# Substitutions in a minibinder against a DUF5915 domain-containing protein

Target, a DUF5915 domain-containing protein from Actinomycetes (possibly a single domain of it): MPHPFDVVRVVQNARREAGLDVSDRIALTIAVPEGISATIETHNAYIAHETLAKSIAVKDSLGDGYTGTVGDGHEIRVSVTKVD

Starting design, a 94-residue minibinder: SEKYLFALFPEDDGGEVNIVYDVKKNKLMAFVSGGDLSEEEAEKLAEDLAKKAGFKVSGNELNPPFKNEDFEKKFQEAAKKAKTAEEFLKLLAQ

Structure prediction before any mutation:
């Protein structure tokens, strides 16, 4: 199973690519392969805290977004949107 | 398609309220994590907040959950607007 730190790293890179300030809060959407969503669900609070996500939505796919790698080469895609 | 939705709200009197909607199972859950609250105090806090908003509570499940695509959108819109767990749950119960 991928470690939740890998997910955090991908989201932090996505935040930088989007030009967000370090203190911006976000709505986070994560697209993962079928077997990985349990890791995100188990570690929701940790991921939210480390990425300043007010909310997390998990889905099967995203059309656009930042693609990163977690665990043993599993690809995930994330989308970050600044929220107030 | 959505699998689940998660929202997190800090509470002044300890801990953080976690609200999770499992889309496929049509289950809405609320629980408190972190902080200095005892397990019993954390359960009571989550239960009291949910009941005040109009949900029936069984363990950490909020009943009745609203099963439809409108509830997913309602969850996401409320998460953007609400500043507290109480406000969020009231928006969901409407």
């Amino acid at each position: 199973m991928p470690h939740p730190f890998d997910v955090v790293r991908v989201v932090q890179n996505a935040r930088r690519e989007a030009g967000l300030d370090v203190s911006d809060r976000i709505a986070l959407t994560i697209a993962v392969p079928e077997g990985i969503s349990a890791t995100i669900e188990t570690h929701n609070a940790y991921i939210a805290h480390e990425t300043l996500a007010k909310s997390i939505a998990v889905k099967d796919s995203l059309g656009d977004g930042y693609t990163g790698t977690v665990g043993d080469g599993h690809e995930i895609r994330v989308s970050v949107t600044k929220v107030d | 398609s959505e699998k689940y939705l998660f929202a997190l709200f800090p509470e002044d009197d300890g801990g953080e309220v976690n609200i999770v909607y499992d889309v496929k199972k049509n289950k809405l859950m609320a629980f408190v994590s972190g902080g200095d609250l005892s397990e019993e105090e954390a359960e009571k806090l989550a239960e009291d907040l949910a009941k005040k908003a109009g949900f029936k509570v069984s363990g950490n499940e909020l009943n009745p959950p609203f099963k439809n695509e409108d509830f997913e959108k309602k969850f996401q819109e409320a998460a953007k607007k609400a500043k507290t767990a109480e406000e969020f749950l009231k928006l969901l119960a409407q």

The target site comprised a helical face (E41, N44, A45, A48 and H49), a strand (S55 to K59) and loop residues R25, A53, K54 and D60. Every structure and binding outcome described here was computed rather than measured. The starting design could not be placed reliably on the target. Each trial made substitutions in the binder and was compared with the best design so far.

## 1. A7Q + F9Y

A7Q + F9Y ranked lower than the starting design. Both substitutions added polar groups to the binder's first strand. Neither design had a reliable pose, so contacts could not explain the decline.

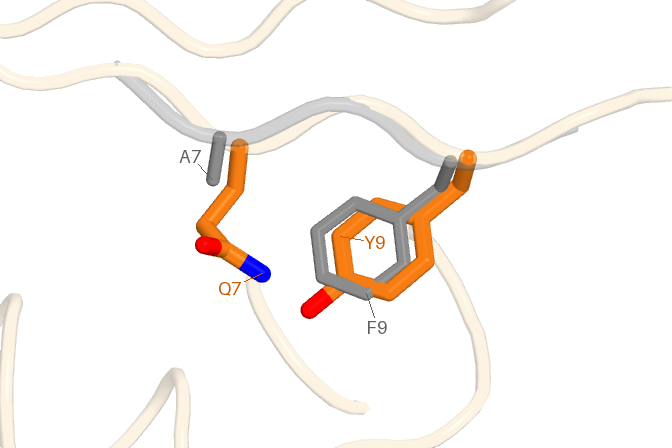
A7Q + F9Y, with the old binder laid onto the new pose, old side chains gray and new ones orange; target residues, blue elsewhere, are too distant to appear. These views use one predicted model apiece and draw its polar contacts as dashes; only those that persist from model to model count as bonds in the text.

## 2. F6W + E16D + K80Y

F6W + E16D + K80Y was predicted to bind worse. It enlarged a ring in the first strand, shortened an acid in the second and replaced a lysine in the second helix. The binder's placement remained uncertain.

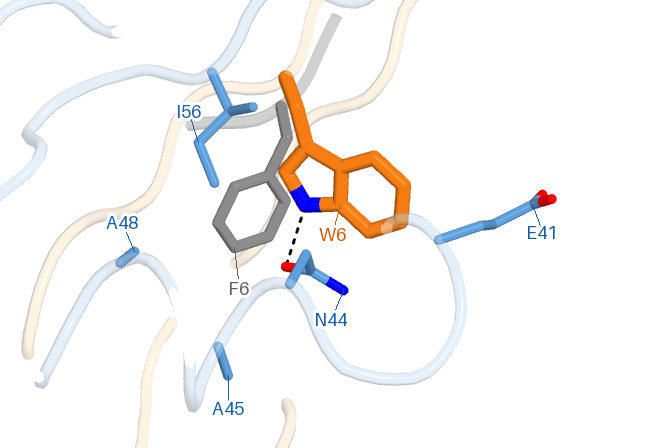
F6W with target E41, N44, A45, A48 and I56.

## 3. E2K + F6I + A79V

E2K + F6I + A79V also ranked lower. A charge reversal in the N-terminal loop came with branched side chains in the first strand and second helix, but no dependable interface emerged to interpret.

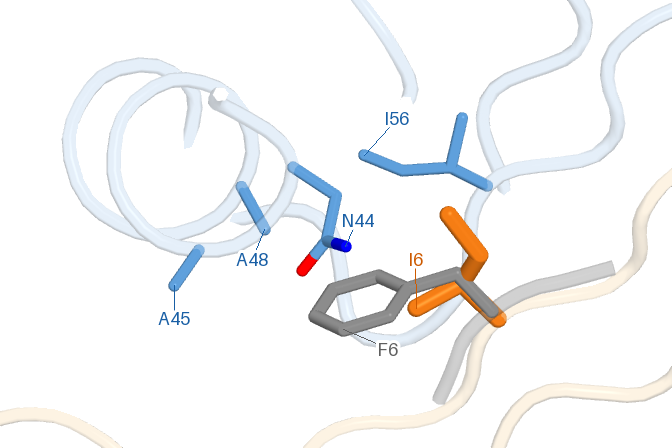
F6I with target N44, A45, A48 and I56.

## 4. K3E + L5I + Q76R

Predicted binding was worse with K3E + L5I + Q76R. These substitutions reversed a charge and moved a side-chain branch in the first strand, and added a positive charge to the second helix. The pose was again unresolved, and the starting design was retained.

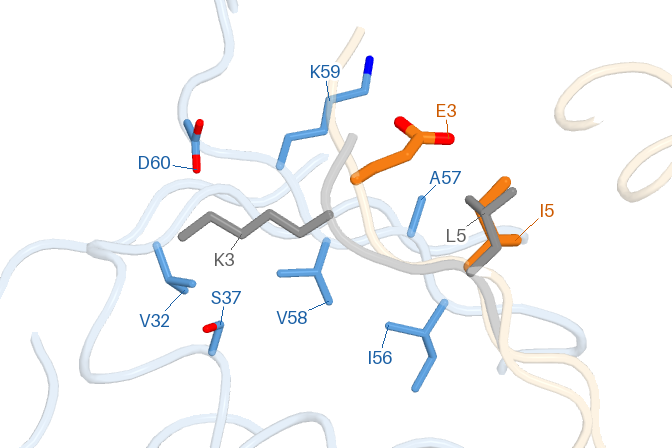
K3E + L5I with target residues including I56 to D60.

## 5. E2V

E2V was predicted to bind far better and became the best design so far. The binder now adopted a credible pose, with V2, in the N-terminal loop, resting against target K59. Its first strand paired with the target strand through backbone hydrogen bonds from binder K3, F6 and L8 to target V58, I56 and K54, respectively. Valine may suit the hydrocarbon stem of the lysine, and its preference for extended backbones may have helped the neighbouring strand to pair.

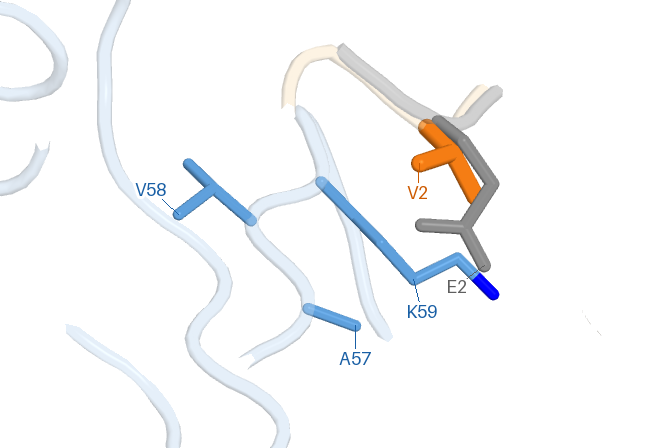
E2V with target A57, V58 and K59.

## 6. F6R + A7Q + A82P

F6R + A7Q + A82P ranked far lower, and the pose became unreliable. Binder F6 had lain against target E41, N44 and I56, A7 had grazed target K54 and S55, and the backbone of loop residue A82 had hydrogen-bonded to target K54. A charge beside target I56 or a proline constraining that loop could each have been costly.

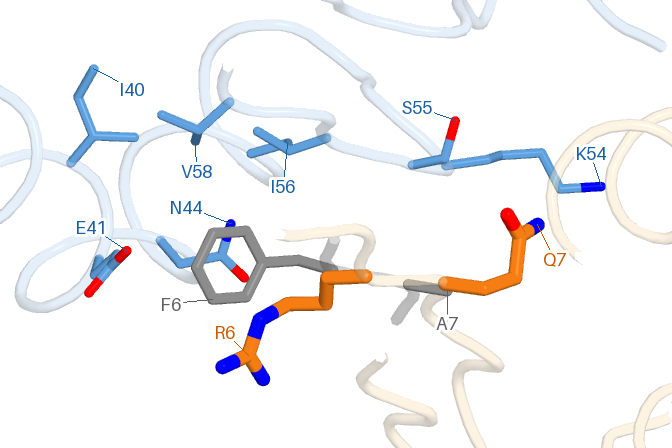
F6R + A7Q with target residues including E41, N44, K54, S55 and I56.

## 7. E16L

E16L alone was predicted to bind far worse. In the second strand, binder E16 had lain against target H49 and hydrogen-bonded to it, whereas leucine contacted only target A45. Binder L8 also shifted from target A45 to I56, and the backbone of binder K80 lost its bond to target K54. The histidine appeared to need a polar partner, which leucine could not supply.

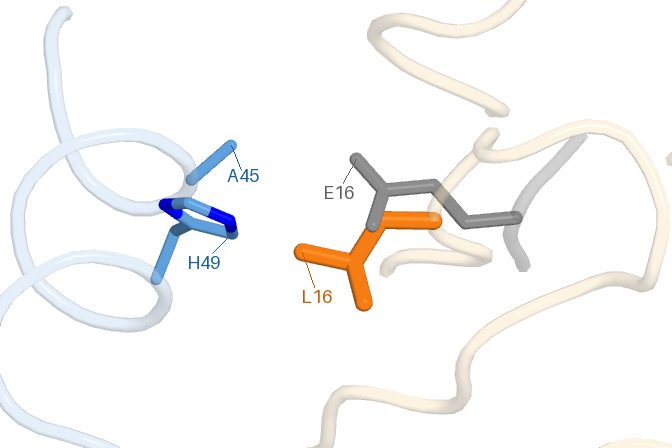
E16L with target A45 and H49.

## 8. A7P

A7P ranked far lower and left no trustworthy pose. Binder A7 had only brushed target K54 and S55, but it sat between residues that paired with the target backbone. Proline lacks an amide hydrogen and restricts backbone geometry, so it probably distorted the pairing strand.

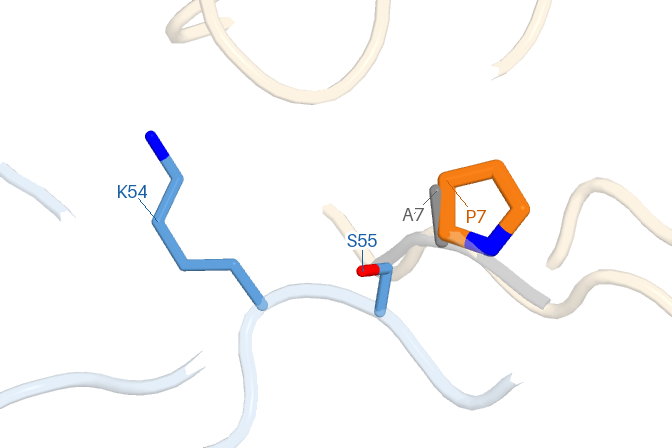
A7P with target K54 and S55.

## 9. K3N + F66S

K3N + F66S was predicted to bind worse. Binder N3 kept the backbone pairing with target V58 and hydrogen-bonded to target D60, against which lysine had rested, while binder S1 lost its own bond to that aspartate. Loop position 66 made no persistent target contact in either design, so any cost of removing its ring was presumably indirect.

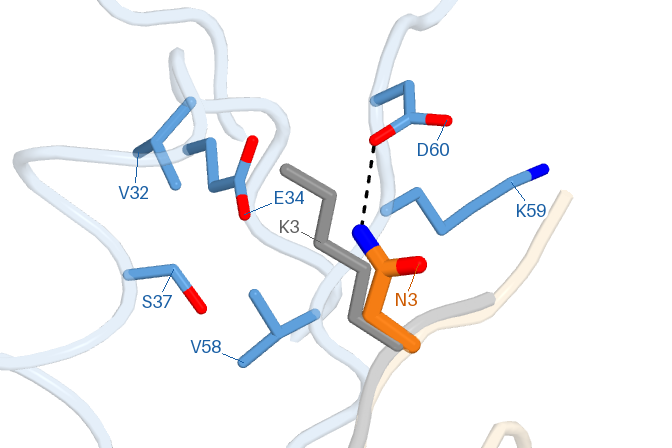
K3N with target residues including V58, K59 and D60.

## 10. F6T + Q76Y

F6T + Q76Y ranked far lower, and the binder could no longer be placed with confidence. Threonine removed the ring that had covered target E41, N44 and I56. Tyrosine added bulk in the second helix, where binder Q76 had skimmed target T29 and A57. Lost packing or crowding could have been responsible.

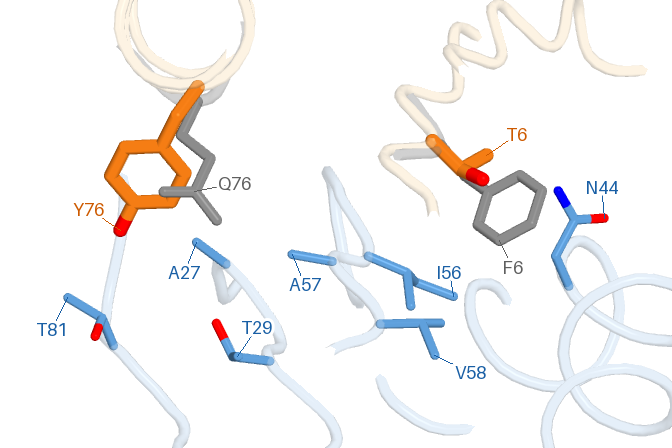
F6T + Q76Y with target residues including T29, N44, I56 and A57.

## 11. K3N + I19L + E72A

K3N + I19L + E72A was predicted to bind better and was carried forward. Binder N3 again paired with target V58 and hydrogen-bonded to target D60. Position 19, in the second strand, had no lasting target contact, and E72A removed a marginal one between the second helix and target K59. The backbone bond from binder K80 to target K54 disappeared. Because K3N had also been part of a lower-ranked variant, its new bond did not by itself explain the gain.

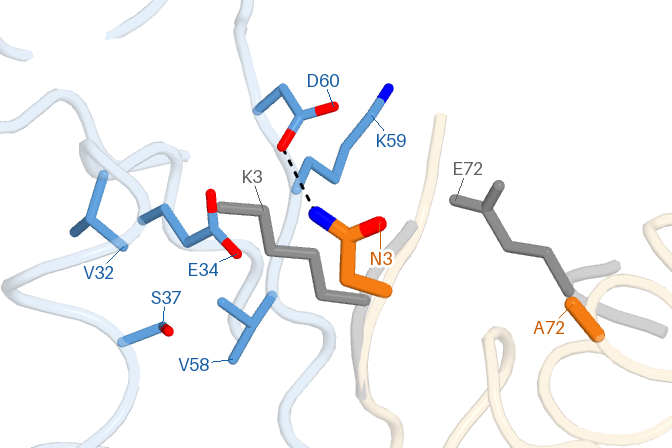
K3N + E72A with target residues including V58, K59 and D60.

## 12. L8Q + N63L

L8Q + N63L ranked far higher and became the best design so far. Binder Q8 retained the backbone pairing that leucine had made with target K54, and its own backbone gained a bond to target R25. Its side chain lay against target A48 and hydrogen-bonded to the backbone of target A45. Binder F6 also gained contact with target A48, and binder F31, in the third strand, with target A45.

Glutamine plausibly tied the pairing strand to the target helix, using its stem for packing and its amide for bonding. Loop position 63 stayed clear of the target, although a contribution from N63L could not be excluded.

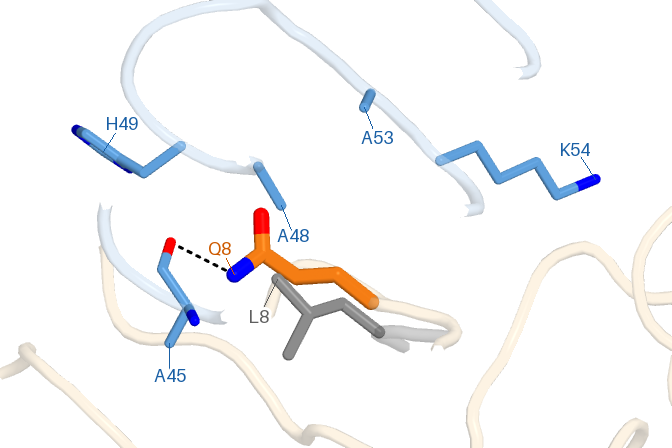
L8Q with target A45, A48, H49, A53 and K54.

## 13. S1W + N3Q

Predicted binding was far worse with S1W + N3Q. Binder S1 had only grazed target K59 and D60, whereas W1 bonded to target D60 through its backbone. Binder Q3 still paired with target V58 but lost the side-chain bond to target D60. The longer amide may have fitted poorly, or the terminal tryptophan may have cost more than its new bonds returned.

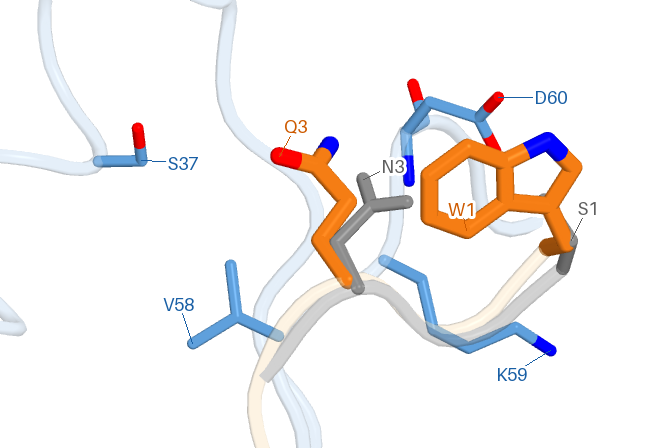
S1W + N3Q with target S37, V58, K59 and D60.

## 14. Q8P

Q8P ranked far lower. Proline kept the contact with target A48 but lost the hydrogen bonds to target R25, A45 and K54. Binder F6 and F31 also lost their contacts with target A48 and A45, respectively, and a backbone bond to target K54 passed from binder A79 to K80. This single substitution pointed to the importance of position 8, although it altered backbone and side chain together.

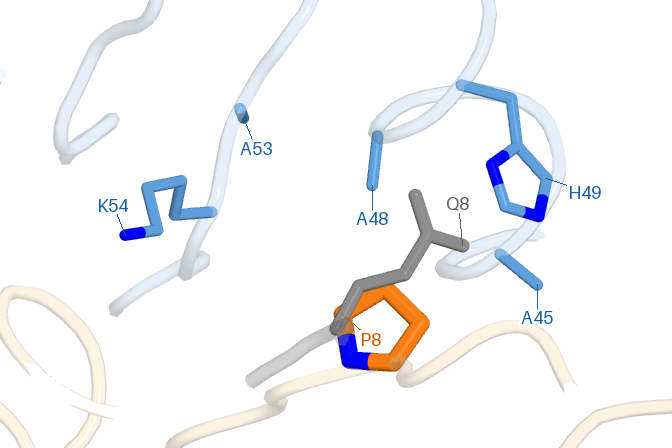
Q8P with target A45, A48, H49, A53 and K54.

## 15. S1V + L5V + Q8F

S1V + L5V + Q8F was predicted to bind far worse, with no dependable pose. Binder S1 had been peripheral, L5 had lain against target A57, and Q8 had linked the target's helix and loops. Phenylalanine could not reproduce the amide's bond to target A45 and may have been too bulky, though the valines may also have contributed.

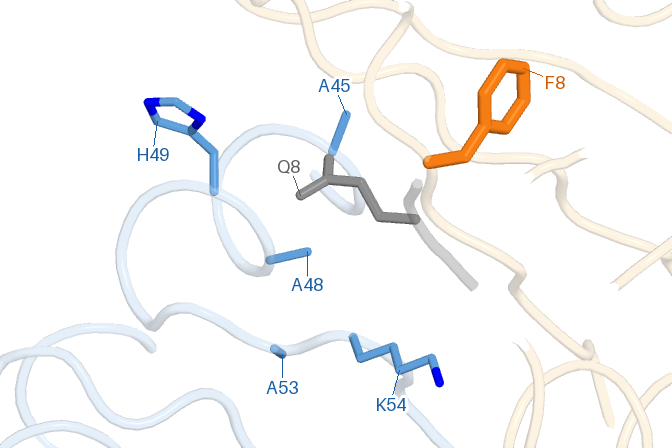
Q8F, laid onto the earlier design's pose, with target A45, A48, H49, A53 and K54.

## 16. F6S + E16R + F31W

F6S + E16R + F31W ranked far lower. Binder S6 kept the backbone pairing with target I56 and the contact with target N44, but gave up the ring's packing against target A45, A48 and I56. Binder W31 also touched target N44 but no longer A45. Binder R16 still hydrogen-bonded to target H49, which made lost nonpolar packing the likelier cause.

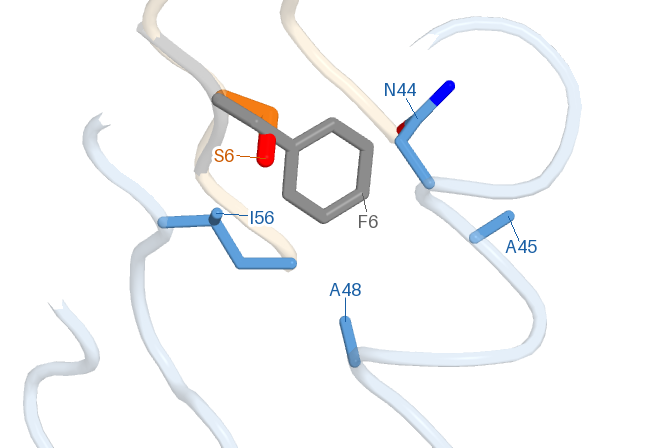
F6S with target N44, A45, A48 and I56.

## 17. Y4V + F6V + K80W

Y4V + F6V + K80W ranked about the same and was not adopted. Both valines preserved the strand pairing. Binder V4 still touched target E41 and V58 but lost tyrosine's bond to target N44, while V6 still touched target N44 and I56 but no longer A45 or A48.

Binder K80 had just reached target K54, whereas W80 bonded to it through its backbone and leaned on target V83. Binder S1, N18 and V20 gained contacts with target D60, A45 and N44, respectively. These additions may have offset the smaller side chains.

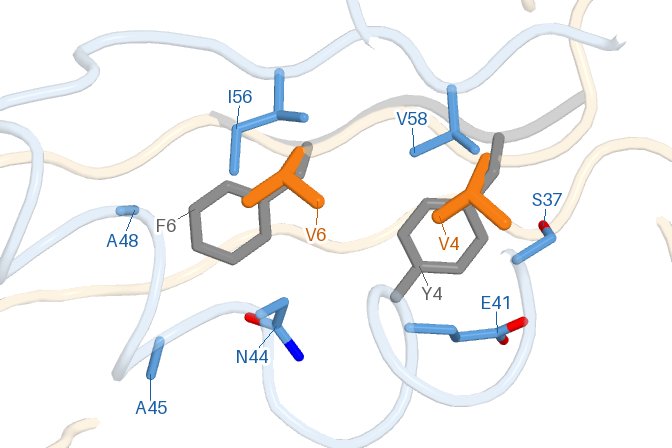
Y4V + F6V with target residues including E41, N44, I56 and V58.

## 18. Y4H + Q8N

Y4H + Q8N was predicted to bind far worse. Binder H4 hydrogen-bonded to target E41 instead of N44. Binder N8 still paired with target K54 and touched A48, but lost the bonds to target R25 and A45. Binder F6 shifted from target A45 and A48 toward E41, and binder F31 left target A45. Asparagine was probably too short to reach the helix backbone, although Y4H could have shared the cost.

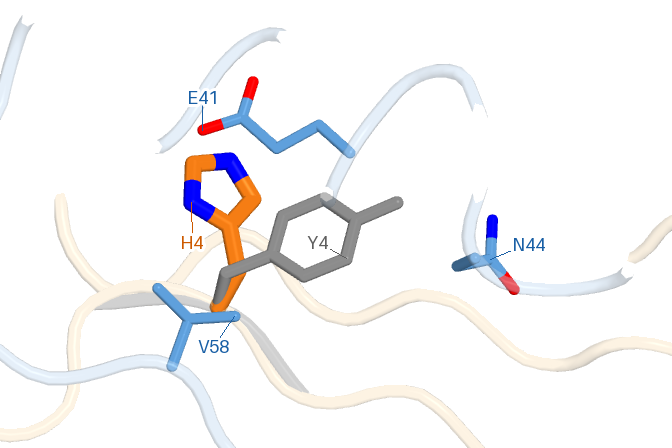
Y4H with target E41, N44 and V58.

## 19. N3Y + Q8E

N3Y + Q8E ranked far lower, and the pose shifted. Binder Y3 lay against target S55 and A57 instead of bonding to V58 and D60, and binder V2 took over the pairing with target V58, suggesting that the strand had slipped. Binder E8 exchanged all of glutamine's contacts for a hydrogen bond to target H49. Unlike an amide, a carboxylate cannot donate a hydrogen bond to a backbone carbonyl, which may have contributed.

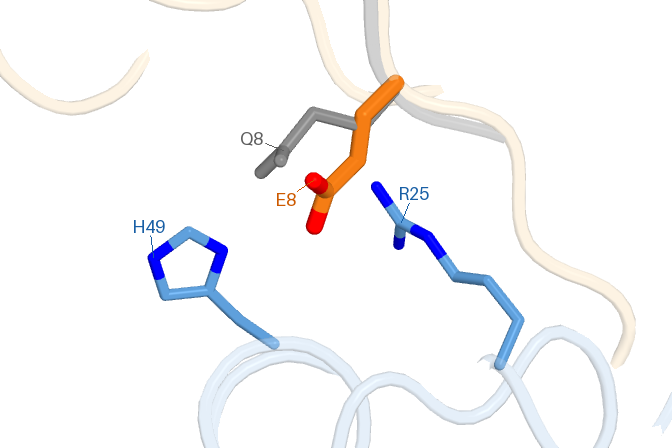
Q8E, with the old binder laid onto the new pose, and target R25 and H49.

## The final design

The best design overall came from trial 12 and carried E2V + K3N + L8Q + I19L + N63L + E72A. It was predicted to bind far better than the starting design, with a confidently modelled interface.

Final sequence: SVNYLFAQFPEDDGGEVNLVYDVKKNKLMAFVSGGDLSEEEAEKLAEDLAKKAGFKVSGNELLPPFKNEDFAKKFQEAAKKAKTAEEFLKLLAQ

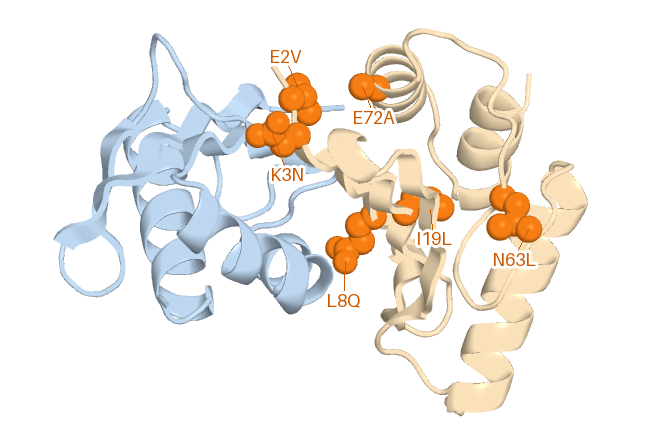
The final complex, with the target pale blue, the binder pale orange and side chains that differ from the start shown as orange spheres.

## What the target wants from a binder

The predictions favor a binder strand that pairs with the target backbone, with positions 3 and 4 at target V58, position 6 at I56 and position 8 at K54. They favor valine at position 2 against target K59, and glutamine at position 8 to reach the backbone of target A45. Position 16 appears to need a hydrogen-bonding side chain for target H49.

Binder Y4, L5, F6 and F31 supplied packing across the target strand and helix. Positions 4 and 6 appear to suit hydrophobic side chains, not necessarily aromatic ones, since valines were tolerated alongside K80W. Binder N3 bonded to target D60, though its individual benefit was unproven, and the backbones of binder A79 and A82 held target K54. Binder D22 remained near the like-charged target E41, a possible repulsion that went untested.

The predictions argue most directly against proline in the pairing strand and leucine at position 16. Combined substitutions also suggest avoiding polar or charged residues at position 6, and shorter, acidic or aromatic replacements for binder Q8.